# Designing a nanobody against a nuclear transport factor 2 family protein

The target is a nuclear transport factor 2 family protein from Bacillota, or possibly one domain of it. The site combines largely hydrophobic strands with a helical stretch and neighbouring loops.

Target sequence: MENKFEEKIKNRLHRAWEEWKPGYEDWIKWSDGLYAPDATIIAIGDEPQRFKDYQKSMKDQRDMFAMDMGAIENCVAEDKTVAISYKMYLTPNQTMGKLEAGKTITIKVTEFNTFAEIPGYDEPMVTRLELISNSL

Starting nanobody: EVQLVESGGGLVQAGGSLRLSCAASGSGGYFWSMGWYRQAPGKQRVVVASISRGGDTRYSNSVKGRFTISRDNAKNTVYLQMNSLKPEDTAVYYCWLSLTIYLEYWGQGTQVTVSS

Modelled complex:
């Protein structure tokens, strides 16, 4: 059975990864184009939080780290959810315990993005982001 | 330089109370999630409690109703109020925090010993 929506959301996420930019203002525009206004974000083992609160935190996080996002390494979809894996690169602006200023660390990320068609948007939007990450 | 400074551990009799705190010194940043883990002798480190930036809490079943987690975002400090302590609560307690959704940072640990 062919699933056009699964392919649509896989393609949308691949395009999002191509368009990602590190600067704060550019990232806000990028995230507004991908995540629904009422989207939630969950780190595995934690409670859901509003994605808008995550967006607000990103200014502070970018003051602590330069951030760069690697390409999608794995991508699978089922129903309304796309699971992807990729690397995130964080470079501390100051020494924080064992984290040395200027020395980039690599984070392996796996995330699940649940999509929906939302009135007023030309493309499917993420309504729920759930992720696990490992440093090293 | 940022350091996590844990305090409030020690020796207490069963039924007693302790309050742990963990402050991030030297940080002007935002912490996404904060929490406490513990490791008893010969066991794996396990979650005790966590708290989101918005104040939503989560507890392991073994501590629900006895422990209360809270945070002070202005001070970048997380607290664990531990009441009705049992010998089974004896462990090294570690604070942790999430500097980003991708990155966790751990304290050195503080010993809690509950005697009968």
């Amino acid at each position: 059975m062919e699933n056009k929506f699964e392919e649509k959301i896989k393609n949308r996420l691949h395009r999002a990864w191509e368009e990602w930019k590190p600067g704060y203002e550019d990232w806000i525009k990028w995230s507004d184009g991908l995540y629904a206004p009422d989207a939630t974000i969950i780190a595995i083992g934690d409670e859901p939080q509003r994605f808008k609160d995550y967006q607000k935190s990103m200014k502070d996080q970018r003051d602590m780290f330069a951030m760069d996002m690697g390409a999608i390494e794995n991508c699978v979809a089922e129903d309304k959810t796309v699971a992807i894996s990729y690397k995130m690169y964080l470079t501390p602006n100051q020494t924080m315990g064992k984290l040395e200023a200027g020395k980039t660390i690599t984070i392996k990320v796996t995330e699940f993005n649940t999509f929906a068609e939302i009135p007023g948007y030309d493309e499917p939007m993420v309504t729920r982001l759930e992720l696990i990450s490992n440093s090293l | 330089e940022v350091q996590l400074v844990e305090s409030g551990g020690g020796l207490v009799q069963a039924g007693g109370s302790l309050r742990l705190s963990c402050a991030a010194s030297g940080s002007g940043g935002y912490f996404w999630s904060m929490g406490w883990y513990r490791q008893a002798p010969g066991k794996q480190r396990v979650v005790v409690a966590s708290i989101s930036r918005g104040g939503d809490t989560r507890y392991s079943n073994s501590v629900k109703g006895r422990f209360t987690i809270s945070r002070d975002n202005a001070k970048n400090t997380v607290y664990l109020q531990m009441n009705s302590l049992k010998p089974e609560d004896t462990a090294v307690y570690y604070c942790w925090l999430s500097l980003t959704i991708y990155l966790e940072y751990w304290g050195q640990g503080t010993q809690v010993t509950v005697s009968s």

All structures are computed, and every effect on binding comes from calculation rather than experiment. Residues are numbered sequentially along each chain, not by an antibody scheme. Each variant is made from, and compared with, the baseline: the best nanobody so far.

## 1. S50Y/R58K/T100R

These edits alter the binding loops CDR2 and CDR3. The starting nanobody cannot be placed reliably on the target, so its contacts are unknown. Predicted affinity falls. The variant's placement is also uncertain, leaving no structural explanation.

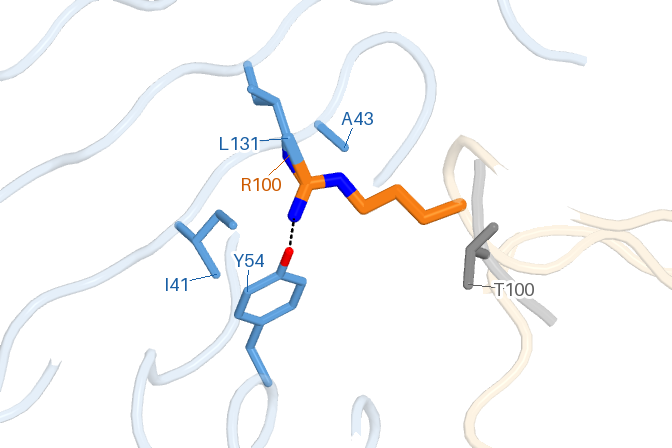
T100R near target Ile41, Tyr54 and Leu131, with the old binder overlaid on the new pose, the old side chain gray, the new one orange and target residues blue. Each close-up shows one of several predicted models, with close polar atoms joined by dashes; the text goes by what most predictions agree on, which may be fewer bonds.

## 2. G54L/L103E

CDR2 exchanges a flexible glycine for leucine, and CDR3 a leucine for an acid. The variant is predicted to bind worse. Without a dependable pose, neither edit can be tied to a contact.

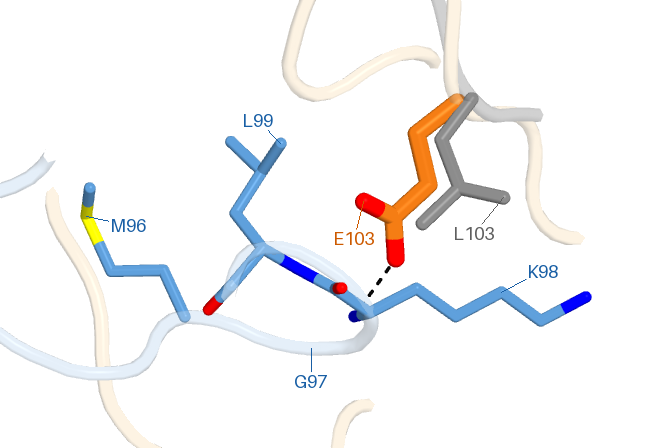
L103E near target Met96, Lys98 and Leu99, with the old binder overlaid on the new pose.

## 3. I101T/Y102N

Two adjacent CDR3 residues become smaller and more polar. By the model, binding is less likely. Lost hydrophobic surface could be responsible, although the geometry remains unresolved.

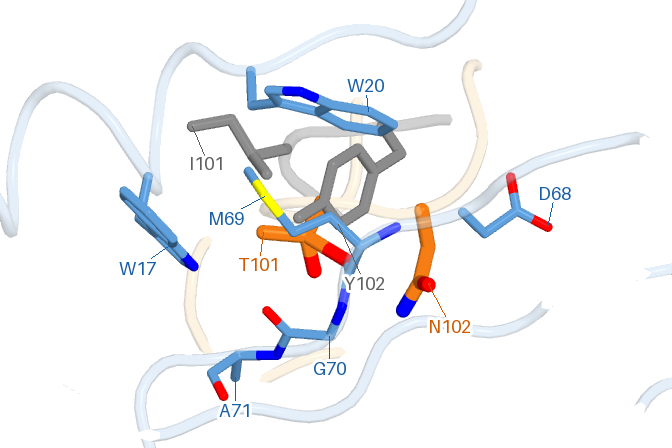
I101T/Y102N near target Trp17, Trp20 and Met69, with the old binder superimposed on the new pose.

## 4. S50R/Y102S/Y105F

CDR2 gains a positive charge, while one CDR3 tyrosine loses its ring and another its hydroxyl. Predicted affinity drops, and no trustworthy structure shows why.

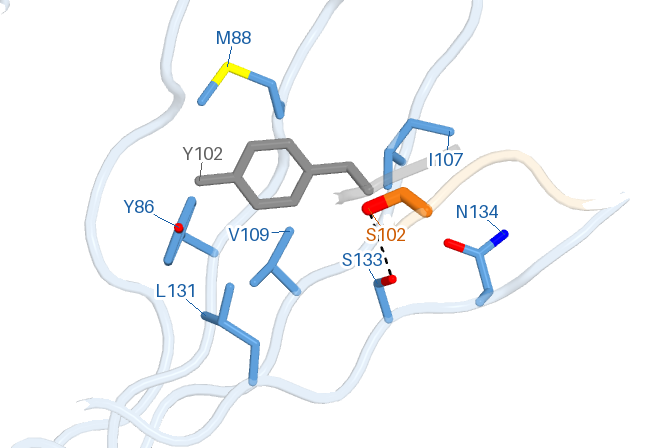
Y102S near target Tyr86, Met88 and Leu131.

## 5. L99Q/L103Y

Two CDR3 leucines give way to a polar amide and an aromatic ring. This variant is predicted to bind worse, and its position on the target stays unclear.

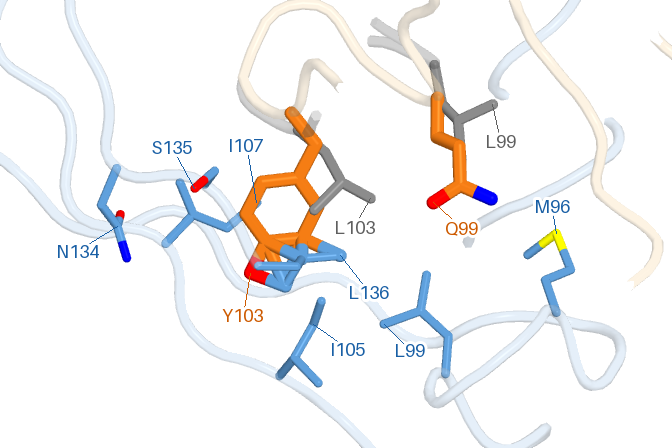
L99Q/L103Y near target Met96, Leu99 and Ile105.

## 6. G54R/L103G

Arginine replaces glycine in CDR2, and a CDR3 leucine loses its side chain. The model makes binding less likely, again without interpretable contacts. The starting nanobody remains the baseline.

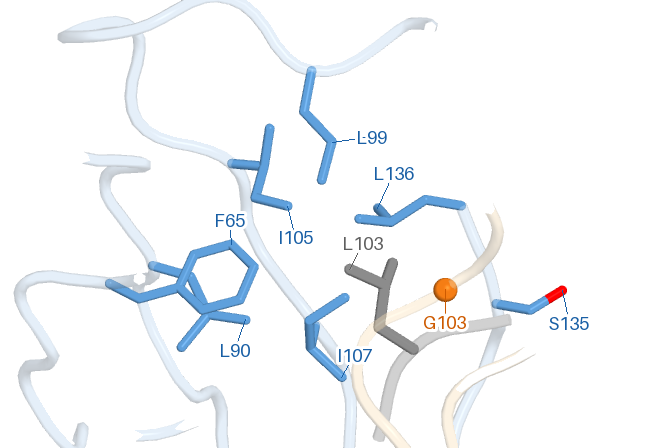
L103G near target Phe65, Leu90 and Ile107.

## 7. S33F/R58G

CDR1 acquires a bulky ring as CDR2 sheds a long, charged side chain. Predicted affinity falls, with the pose too uncertain to suggest a cause.

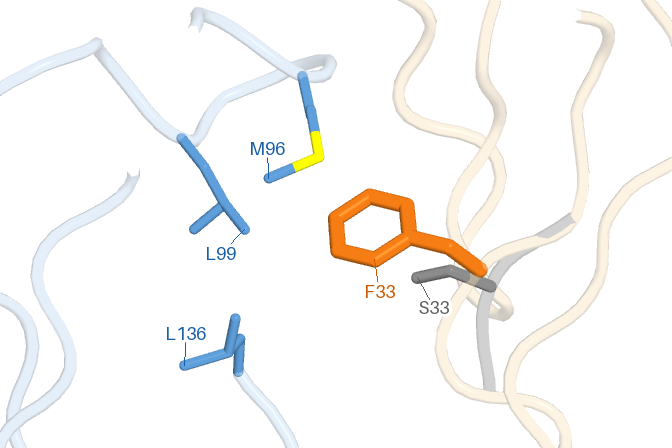
S33F near target Met96, Leu99 and Leu136, with the old binder overlaid on the new pose.

## 8. S52G/E104N/Y105L

A CDR2 serine becomes glycine, while CDR3 loses a negative charge and trades tyrosine for leucine. The old residues have no known partners. The variant is predicted to bind better and becomes the baseline.

A credible pose now emerges, although the new residues only graze the target: Gly52 at target Gln49, Asn104 at target Ser135 and Leu136, and Leu105 at target Met96 and Gly97. Such light contacts hardly explain the gain. The edits may instead help the loops settle.

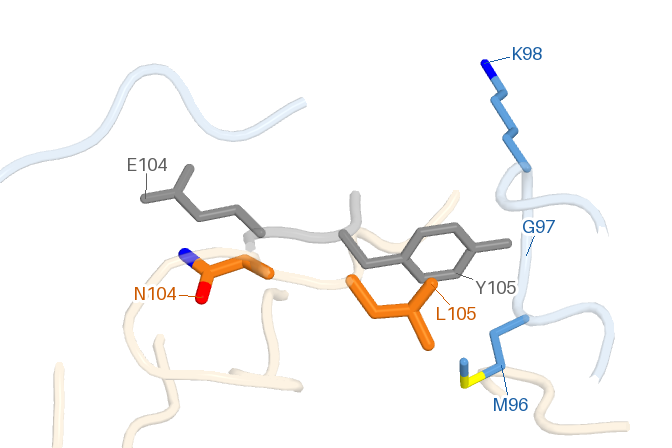
E104N/Y105L near target Met96, Gly97 and Lys98.

## 9. D56S/W96F

Binder Asp56 rests against target Glu47, and binder Trp96 just reaches target Asp46. Predicted affinity rises, and both edits are kept.

Ser56 hydrogen-bonds to the backbone of target Pro48, and Phe96 sits against target Asp46. Binder Tyr30 and Trp32 gain packing, while binder Ser33 gains a hydrogen bond to target Glu47. Removing an acid beside this acidic loop plausibly relieves repulsion, though the smaller ring may also contribute.

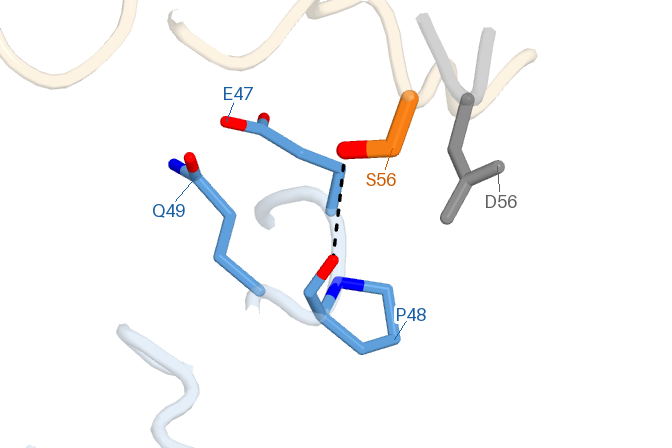
D56S near target Glu47, Pro48 and Gln49.

## 10. S33D/Y102W/N104S

Binder Ser33 hydrogen-bonds to target Glu47 and Gln49. Binder Tyr102 lies against target Met88, Ile107, Val109 and Leu131, while binder Asn104 makes only light contact. The variant is predicted to bind far worse.

Asp33 keeps the bond to target Gln49 but puts a negative charge beside target Asp46. Target Glu47 loses its bonds to binder positions 33, 50 and 52. Trp102 reaches target Leu90 but leaves Leu131, and Ser104 has no stable partner. Charge repulsion is a plausible cause, but cannot be separated from the CDR3 changes.

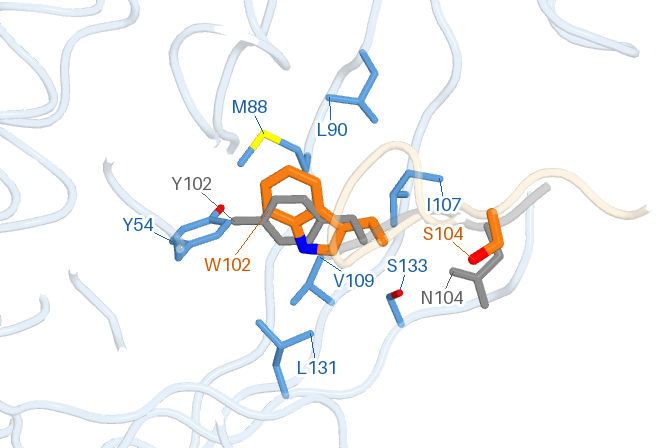
Y102W/N104S near target Met88, Leu90 and Leu131.

## 11. G52L/L99A/L103W

The backbone of binder Gly52 bonds to target Glu47. Binder Leu99 contacts target Phe65 and Met96, and binder Leu103 contacts target Phe65, Leu90, Leu99 and Ile105. Binding becomes less likely, by the model.

Leu52 leans on target Gln49, and three binder residues lose their bonds to target Glu47. Ala99 retains only target Phe65, while Trp103 meets target Met96 and Leu99. Crowding in CDR2 and a poorer hydrophobic fit in CDR3 could both contribute.

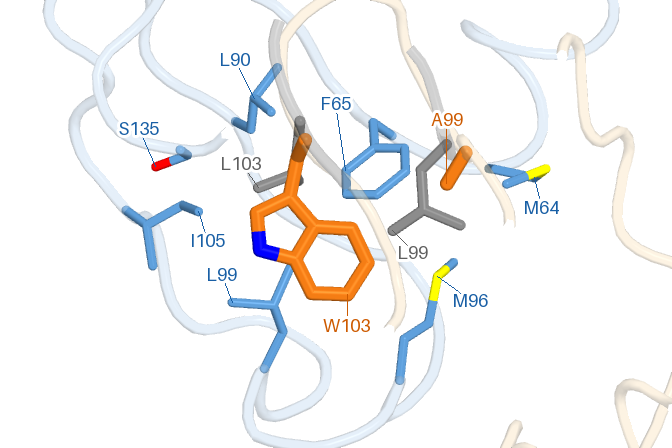
L99A/L103W near target Phe65, Met96 and Leu99.

## 12. W32Y/L105V

Binder Trp32 spans target Ile41, Gln49, Asp53, Tyr54 and Ser57, whereas binder Leu105 brushes target Met96 and Gly97. Predicted affinity falls, so the baseline stands.

The nanobody shifts, with Tyr32 against target Ser57 and Gln61, and Val105 against target Leu136. Binder Ser33 and Ser50 lose their bonds to target Glu47. Tryptophan's broader ring may help hold the pose, although neither edit is tested alone.

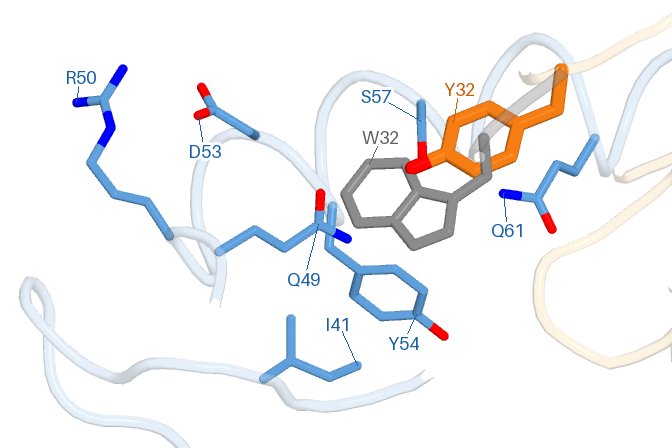
W32Y near target Ile41, Tyr54, Ser57 and Gln61.

## 13. S98A/I101V

Binder Ser98 has no consistent target contact, and binder Ile101 nestles against target Ile41, Ala43, Tyr54 and Leu131. The variant is predicted to bind better, and both edits enter the baseline.

Ala98 likewise lacks a partner, and Val101 keeps the same neighbours. The gains appear elsewhere: binder Thr100 hydrogen-bonds to target Tyr54 and Gln61, and the backbone of binder Glu1 to target Gln94. Trimming the two side chains may let CDR3 seat more favourably.

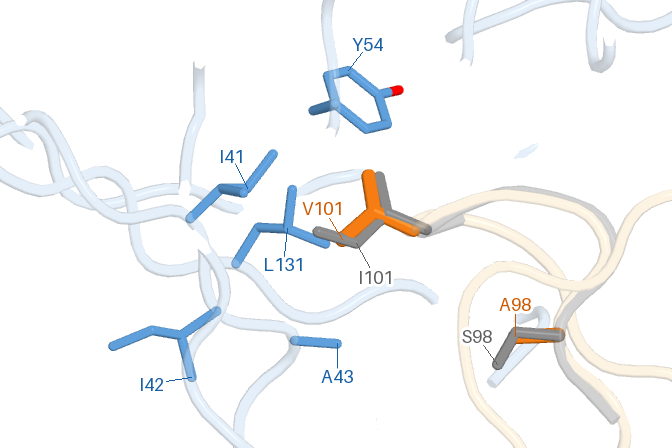
S98A/I101V near target Ile41, Ala43, Tyr54 and Leu131.

## 14. S33K/R58S/Y102F

Binder Ser33 bonds to target Glu47 and Gln49, and binder Arg58 lies along target Gly45 to Glu47, bonding to the Gly45 backbone. Besides its packing, binder Tyr102 bonds to target Tyr86 and, through its backbone, Ser133. Predicted affinity falls sharply.

Lys33 trades serine's hydrogen bonds for a salt bridge with target Asp46, and Ser58 scarcely reaches target Glu47. Phe102 loses both of tyrosine's bonds and its contact with target Leu131. Any of these losses could matter.

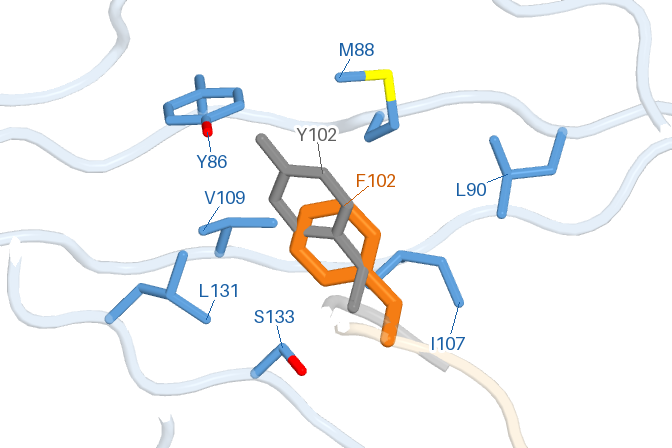
Y102F near target Tyr86, Leu131 and Ser133.

## 15. S33K/Y102F

The same replacements of binder Ser33 and Tyr102 are made with Arg58 intact. This variant is also predicted to bind far worse than the baseline, so the large drop does not require R58S.

Lys33 again pairs with target Asp46, and Phe102 gives up the same contacts. The salt bridge apparently cannot offset what is lost, though the share of each edit remains unknown.

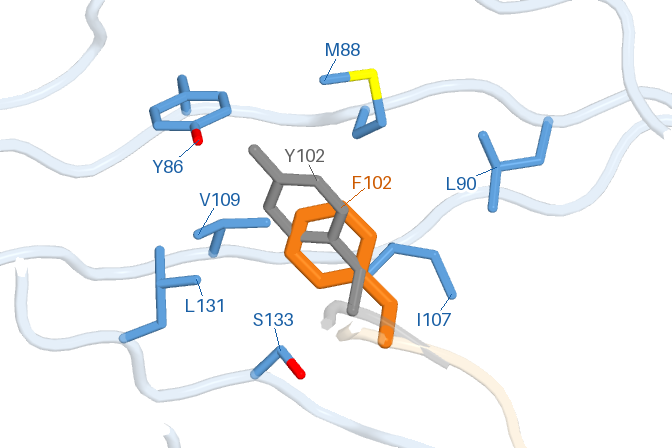
Y102F near target Tyr86, Met88 and Val109.

## What this target wants from a binder

The best design is variant 13, which carries S52G/D56S/W96F/S98A/I101V/E104N/Y105L. It is predicted to bind far better than the start, and its interface is modelled with moderate confidence.

Final nanobody: EVQLVESGGGLVQAGGSLRLSCAASGSGGYFWSMGWYRQAPGKQRVVVASIGRGGSTRYSNSVKGRFTISRDNAKNTVYLQMNSLKPEDTAVYYCFLALTVYLNLWGQGTQVTVSS

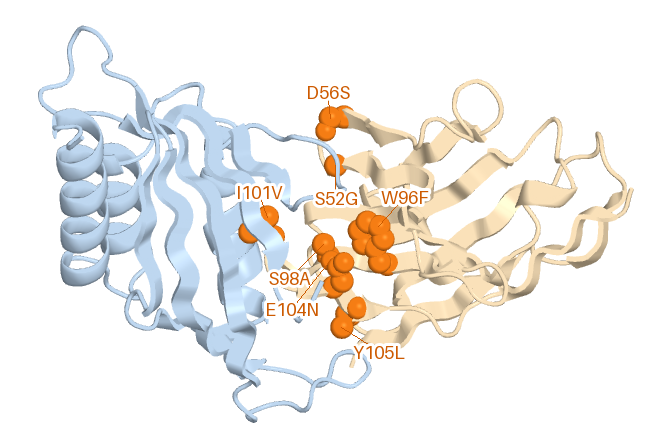
The final complex, with the target pale blue, the binder pale orange and side chains that differ from the start as orange spheres.

Around target Glu47, the predictions favor small, neutral residues that can hydrogen-bond: binder Ser33, Ser50, Gly52 and Ser56, with Arg58 and Phe96 packed alongside. Nearby, they favor the broad ring of binder Trp32 against the target's helical stretch.

On the hydrophobic surface, they favor aliphatic side chains at binder positions 99, 101, 103 and 105, with a small Ala98 and a hydrogen-bonding Thr100. Binder Tyr102 combines packing with hydrogen bonds, and neither phenylalanine nor tryptophan preserves its contact with target Leu131.

The predictions argue against charge at binder position 33, an acid at 56, bulk at 52, and replacing Trp32, Tyr102 or Leu103. Because the edits come in groups, these preferences are inferences. One warning recurs: once binder Ser33 bonds to target Glu47, every variant predicted to bind worse has lost that bond.